Redesigning a minibinder for a staphylococcal CI-like repressor

The target is a phage-associated CI-like repressor from Staphylococcus.

Target sequence, possibly one domain of the protein: MSFSKRMKQSREKQGITLAELGRKIGKTEATVQRYESGNIKNLKNDTIENIASALNVNPAYLMGWIDEDPSNEDTIAAHLDGNDFTEEELAEIRKYANYVREQHRKMQGE

Starting binder: SLAAARLRVLRRRYLDEMFEALGTSRTADELKRGAKRALEKYERLVREQGLDMRKFRRLARRVRLIVMEVAWSMASQ

None of these binders was made or tested, and all structures and binding effects are computed predictions.

What does R8L+L15F+L22K do to the starting design, our first reference?

Result: Predicted affinity is much lower. In the binder's first helix, L15 rests against target F85, E89 and I93, and L22 against target I93, Y96 and A97, while R8 only grazes target N83. Phenylalanine may crowd the first patch, and lysine brings a charge to the hydrophobic second one. The variant has no reliable modelled pose in which to check either idea.

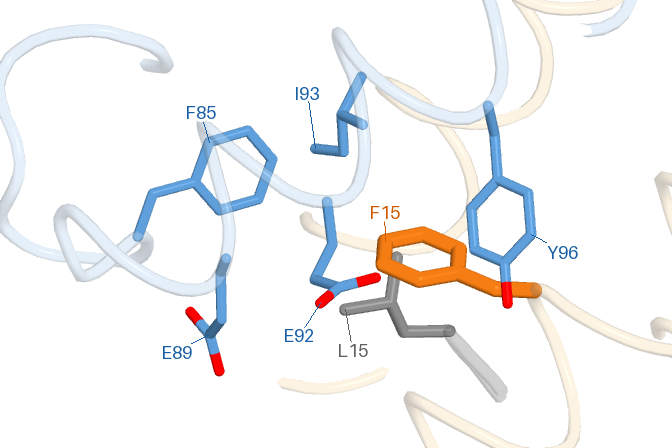
L15F beside target F85, E89 and I93, with the old side chain gray, the new one orange and target residues blue. The close-ups each come from a single predicted structure, whose polar contacts are dashed; the discussion ignores those that don't recur across predictions.

How does K55S+R62H+Q77Y fare?

Result: It is a poorer predicted binder. In the reference's third helix, K55 forms a salt bridge with target D81, and R62 pairs with target D84 while touching L90. The binder's last residue, Q77, meets target Q108. The new placement is uncertain, but serine and a mostly neutral histidine would be weak substitutes for positive charges facing acids.

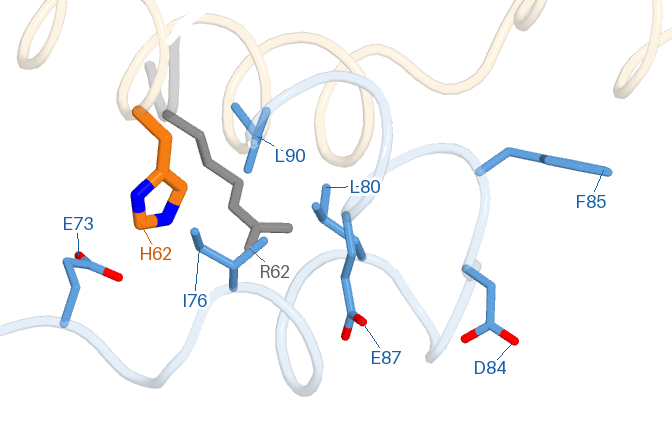
R62H with target D84, E87 and L90.

What happens with R11M+S25R+R61P?

Result: The combination is predicted to be very harmful. Binder R11 originally hydrogen-bonds to the backbone of target D84 and pairs with target E89, while R61 pairs with target E68 and E73. Binder S25, in a loop, has no steady partner. The variant cannot be placed with confidence, but neither methionine nor proline can form those salt bridges, and proline may also distort the third helix.

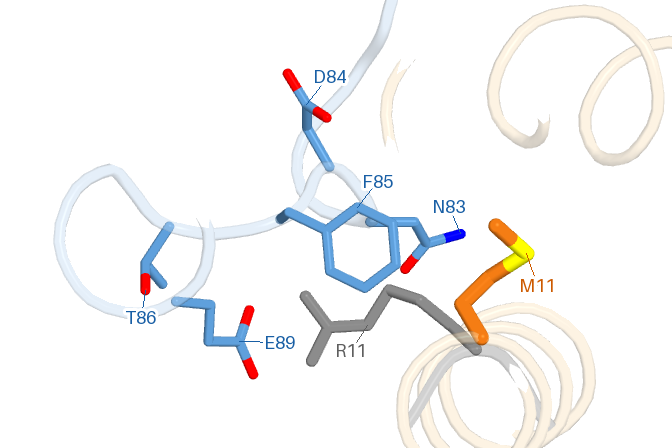
R11M, overlaid on the reference's pose, near target D84, F85 and E89.

How does K32R+L59F compare with the start?

Result: It is a better predicted binder and becomes the reference. In the binder's second helix, R32 lies against target W65, as the lysine did. In the third, L59 touched target N83 and F85, whereas F59 meets target T86, E89 and L90. Binder E69 also gains a salt bridge with target R101. Arginine's flat end may suit the tryptophan ring, and phenylalanine may bury more surface, but their contributions cannot be separated.

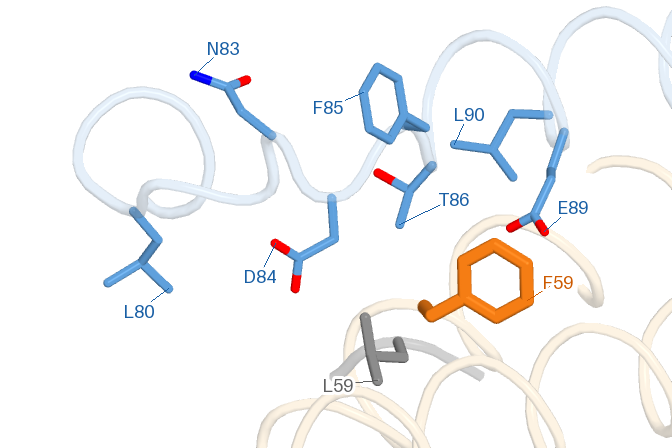
L59F among target F85, T86, E89 and L90.

What comes of adding F19K+A75I?

Result: Predicted affinity is higher, and both substitutions are carried forward. Binder K19 keeps the phenylalanine's contacts with target I93 and Y96 and adds a salt bridge to E92, using both its hydrocarbon stem and its charged tip. Near the end of the third helix, I75 retains a backbone hydrogen bond to target N45 and now reaches target W65. Either gain could explain the outcome.

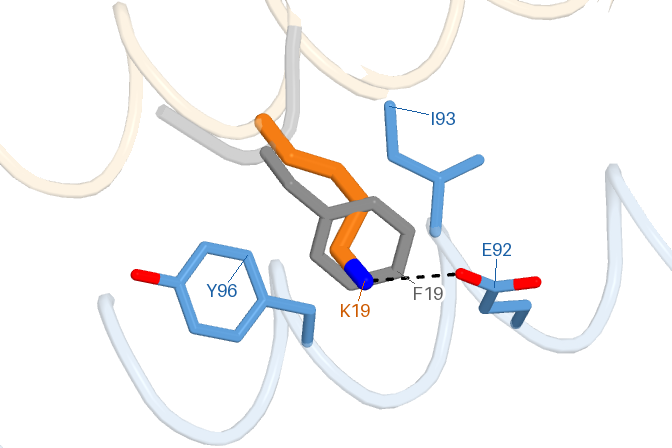
F19K next to target E92, I93 and Y96.

What is the effect of F59R+Q77A?

Result: The pair is predicted to be harmful. Binder R59 hydrogen-bonds to target T86 but gives up the ring's contacts with target E89 and L90. Position 77 only brushes the target before and after. The likeliest reading is that a polar bond does not repay the lost packing.

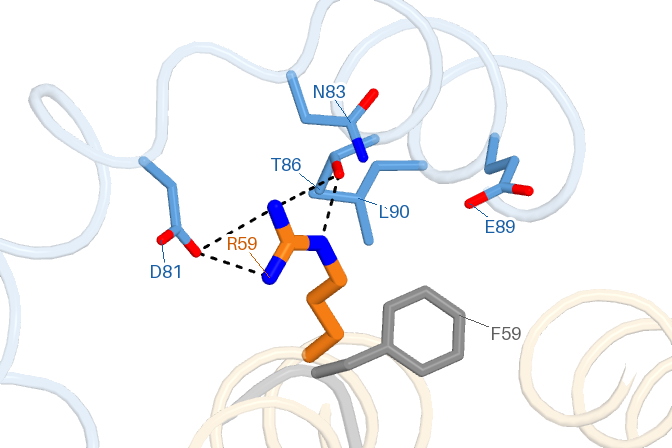
F59R with target T86, E89 and L90.

Where does S25R+R64E leave the design?

Result: Predicted affinity is about the same, so the reference stays. Binder R25 finds no lasting partner. At position 64, in the third helix, a hydrogen bond to the backbone of target W65 gives way to contact with target I66. That exchange may be roughly even, despite the reversed charge.

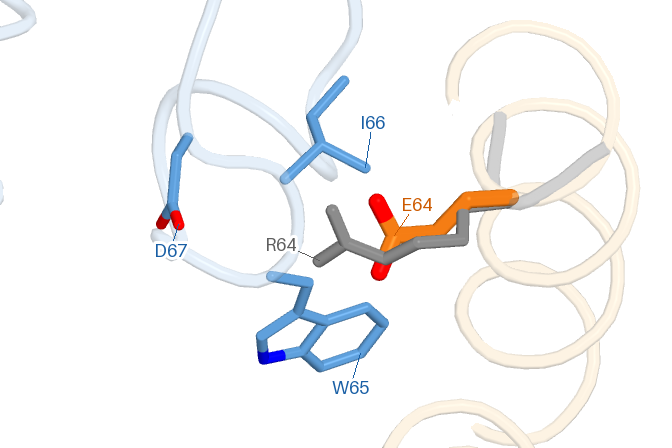
R64E beside target W65, I66 and D67.

What about R58T+V67H?

Result: This is a much poorer predicted binder. Both third-helix positions had only glancing contacts. Now T58 meets target F85, and H67 hydrogen-bonds to target Y96, but the pose shifts and binder L15 leaves target E89 and I93. Fitting a larger, polar histidine into the interface may displace the first helix, although the threonine could contribute too.

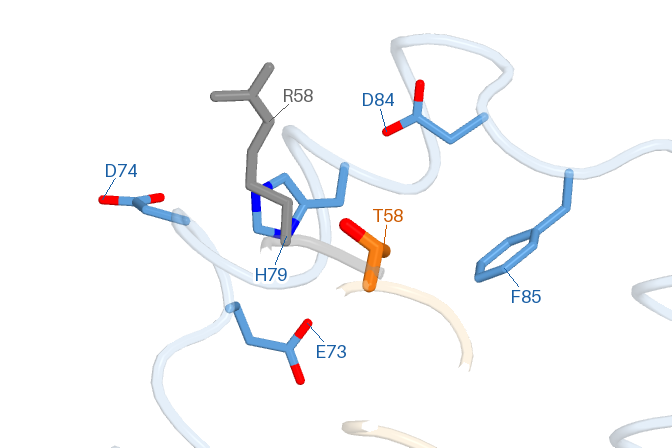
R58T with target D74, D84 and F85.

How does the tail respond to S76Y+Q77W?

Result: Predicted affinity is lower. Two lightly engaged residues become well connected: Y76 hydrogen-bonds to target E49 and the backbone of N45, and W77 lies against target R101 and H104. However, binder S73 and M74 lose their contacts with those last two residues. The bulky tail may be competing with the helix before it.

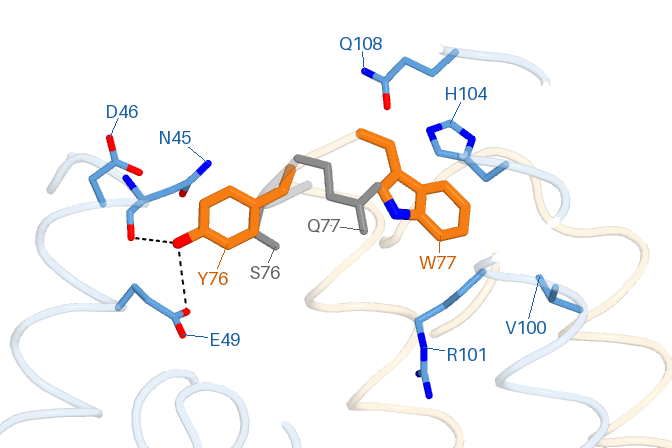
Q77W and S76Y near target N45, E49, R101 and H104.

What follows from R32M+M68W?

Result: This step is predicted to be very harmful. Binder M32 still touches target W65. In the third helix, M68 touched target W65 and I66, whereas W68 spreads over target P59, A60, M63 and W65. Meanwhile, binder R61 loses a salt bridge to target D74, and E69 a hydrogen bond to target N58. The large ring may make room for itself at its neighbours' expense.

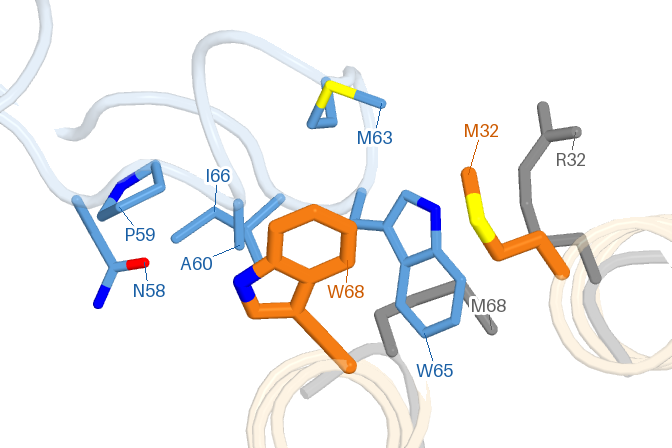
M68W and R32M around target P59, M63 and W65.

How does R64K+E69Y+A71N turn out?

Result: Predicted affinity is far lower. In the reference, R64 bonds to the backbone of target W65, A71 sits against the same tryptophan, and E69 bonds to target N58. No dependable pose emerges for the variant. A bulky tyrosine and a polar asparagine might fit this closely packed region badly, but the cause is unresolved.

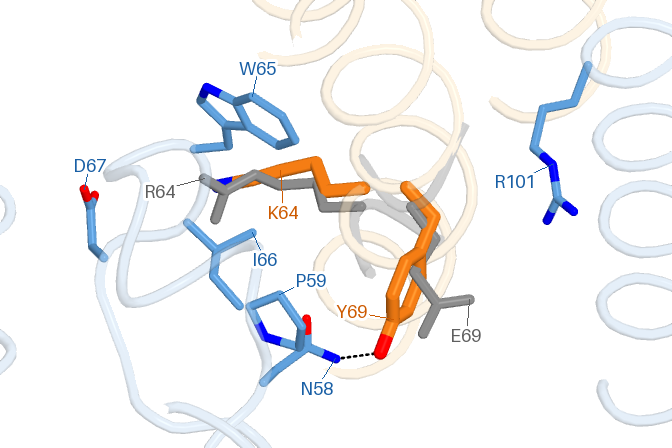
R64K and E69Y with target N58, W65 and R101.

What does L65A+I75A change?

Result: The variant is a poorer predicted binder. Binder A65 settles against target I66, which the leucine only skimmed. A75 keeps its backbone bond to target N45 but no longer reaches target W65. This agrees with the earlier hint that isoleucine is useful at 75, though neither step changes it alone.

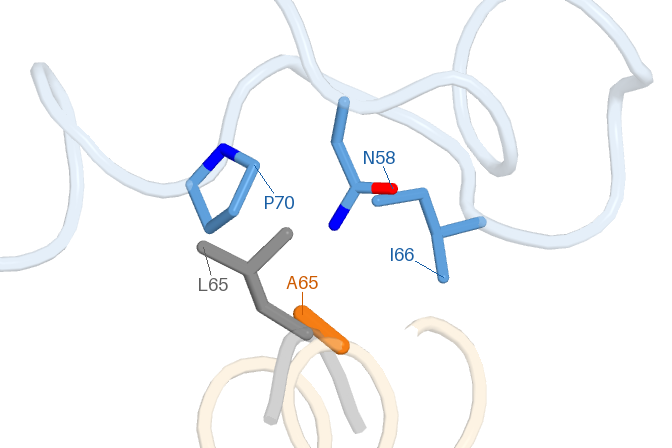
L65A near target N58, I66 and P70.

What does K19M+R32K+F59Y bring?

Result: Together they are predicted to be very harmful. Binder M19 cannot keep the salt bridge to target E92 and lies against target Y96, A97 and V100 in a shifted pose. Position 59 moves from target T86, E89 and L90 to F85 and I93, while K32 stays on target W65. The charge at 19 may have helped hold the first helix in register, but the other substitutions could also matter.

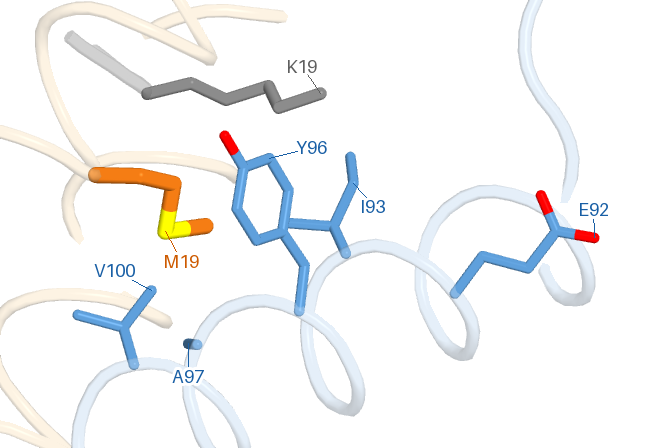
K19M with target E92, Y96, A97 and V100.

How does the third helix take L65P+E69R+W72F?

Result: The trio is predicted to be helpful and joins the reference. Where leucine made little contact, P65 touches target I66 and P70 and forms a backbone hydrogen bond to target N58. R69 trades the glutamate's hydrogen bond to target N58 for a salt bridge with target E49, and lies along target N58, P59 and R101, despite the last one's like charge.

Binder F72 loses the tryptophan's bond to target E49 and its contact with N45, but stays against target I48, E49, P59, M63 and W65. The smaller ring may leave that acid free to pair with arginine, in which case the substitutions would be cooperating.

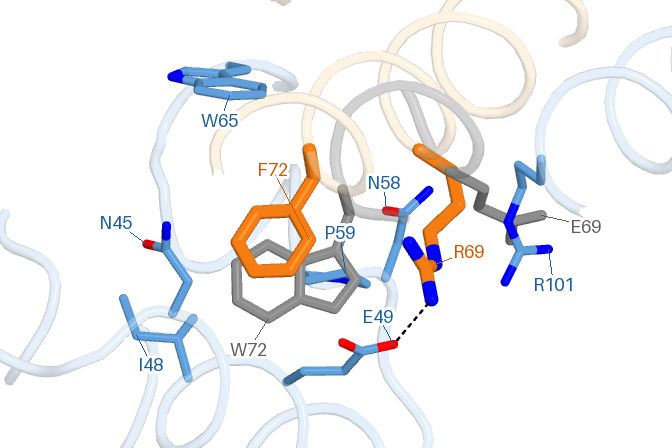
W72F and E69R among target I48, E49, P59, W65 and R101.

What happens on making R32K+R69E?

Result: Predicted affinity is lower with these two starting residues restored. Binder K32 still meets target W65. E69 touches target N58 but loses the salt bridge to E49 and the packing against P59 and R101. The contacts point to position 69, without excluding a cost at 32.

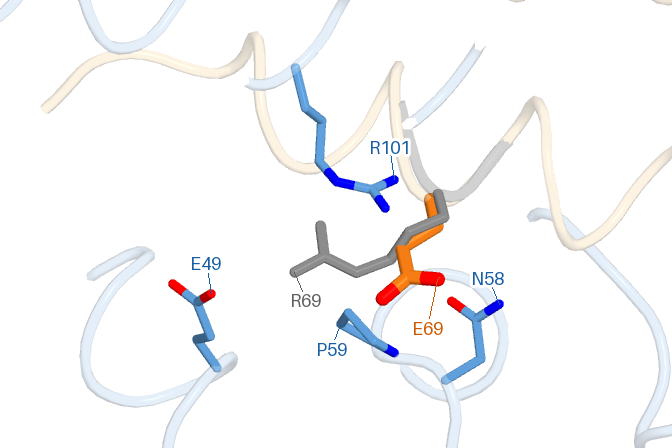
R69E beside target E49, N58, P59 and R101.

How does R32L+K55N compare?

Result: It is a far poorer predicted binder. Binder L32 remains on target W65, and N55 hydrogen-bonds to the backbone of target N83, where the lysine had only grazed target D81. Binder Q77 loses touch with target Q108. These modest changes do not explain so large a drop.

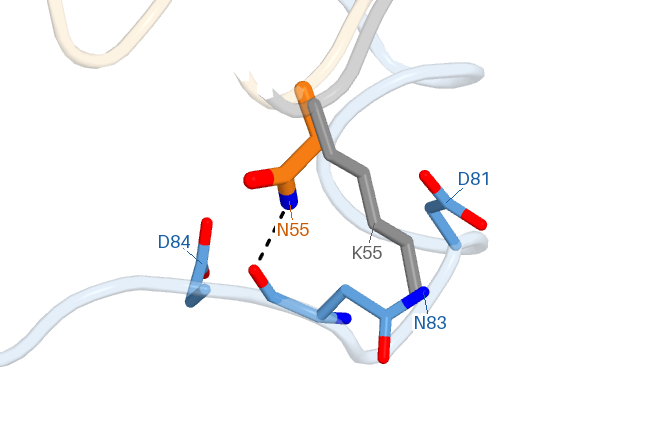
K55N with target D81, N83 and D84.

What is the outcome of G23Y+R69A?

Result: Predicted affinity is much lower. In the first helix, Y23 makes fuller contact with target Y96 than glycine did. A69, however, is too short to do more than brush target N58 and A60, and the salt bridge to target E49 disappears. Binder I75 also loses its backbone bond to target N45. Removing the arginine again looks costly, though the tyrosine may share the blame.

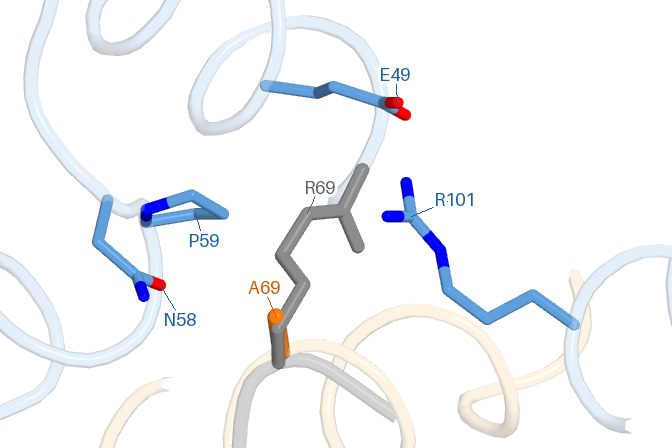
R69A near target E49, N58, P59 and R101.

The best design overall carries K32R+L59F, F19K+A75I and L65P+E69R+W72F, and is a far better predicted binder than the start.

Final sequence: SLAAARLRVLRRRYLDEMKEALGTSRTADELRRGAKRALEKYERLVREQGLDMRKFRRFARRVRPIVMRVAFSMISQ

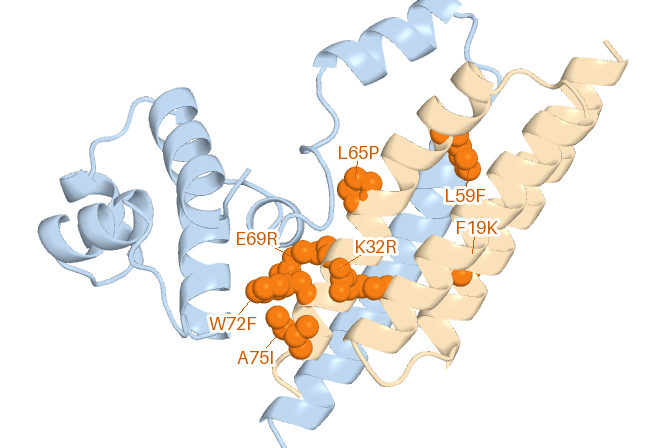
The final complex, with the target pale blue, the binder pale orange and the side chains that differ from the start as orange spheres.

The predictions favor a binder that covers two hydrophobic areas. Around target I48, P59, M63 and W65, they favor an aromatic F72, with a small A71, a branched I75 and R32 gathered on the target's tryptophan. Along the target helix bearing I93, Y96 and A97, the packing comes from the binder's aliphatic L15, L22, I66 and V70. Nearby, F59 rests on target F85 in the final model.

Around these areas, the predictions favor long, positive side chains facing the target's acids, especially R69 with target E49 and K19 with target E92. Binder R58, R61 and R62 likewise pair with target D81, D74 and E87. Because substitutions always came in groups, each individual preference remains an inference.

The predictions argue against stripping those charges, replacing R32, or adding bulk at binder positions 15, 67 and 68 or in the tail. Several poorer predicted binders gain contacts at a substituted site while losing others elsewhere, so a new side chain should be judged by what it displaces as well as by what it touches.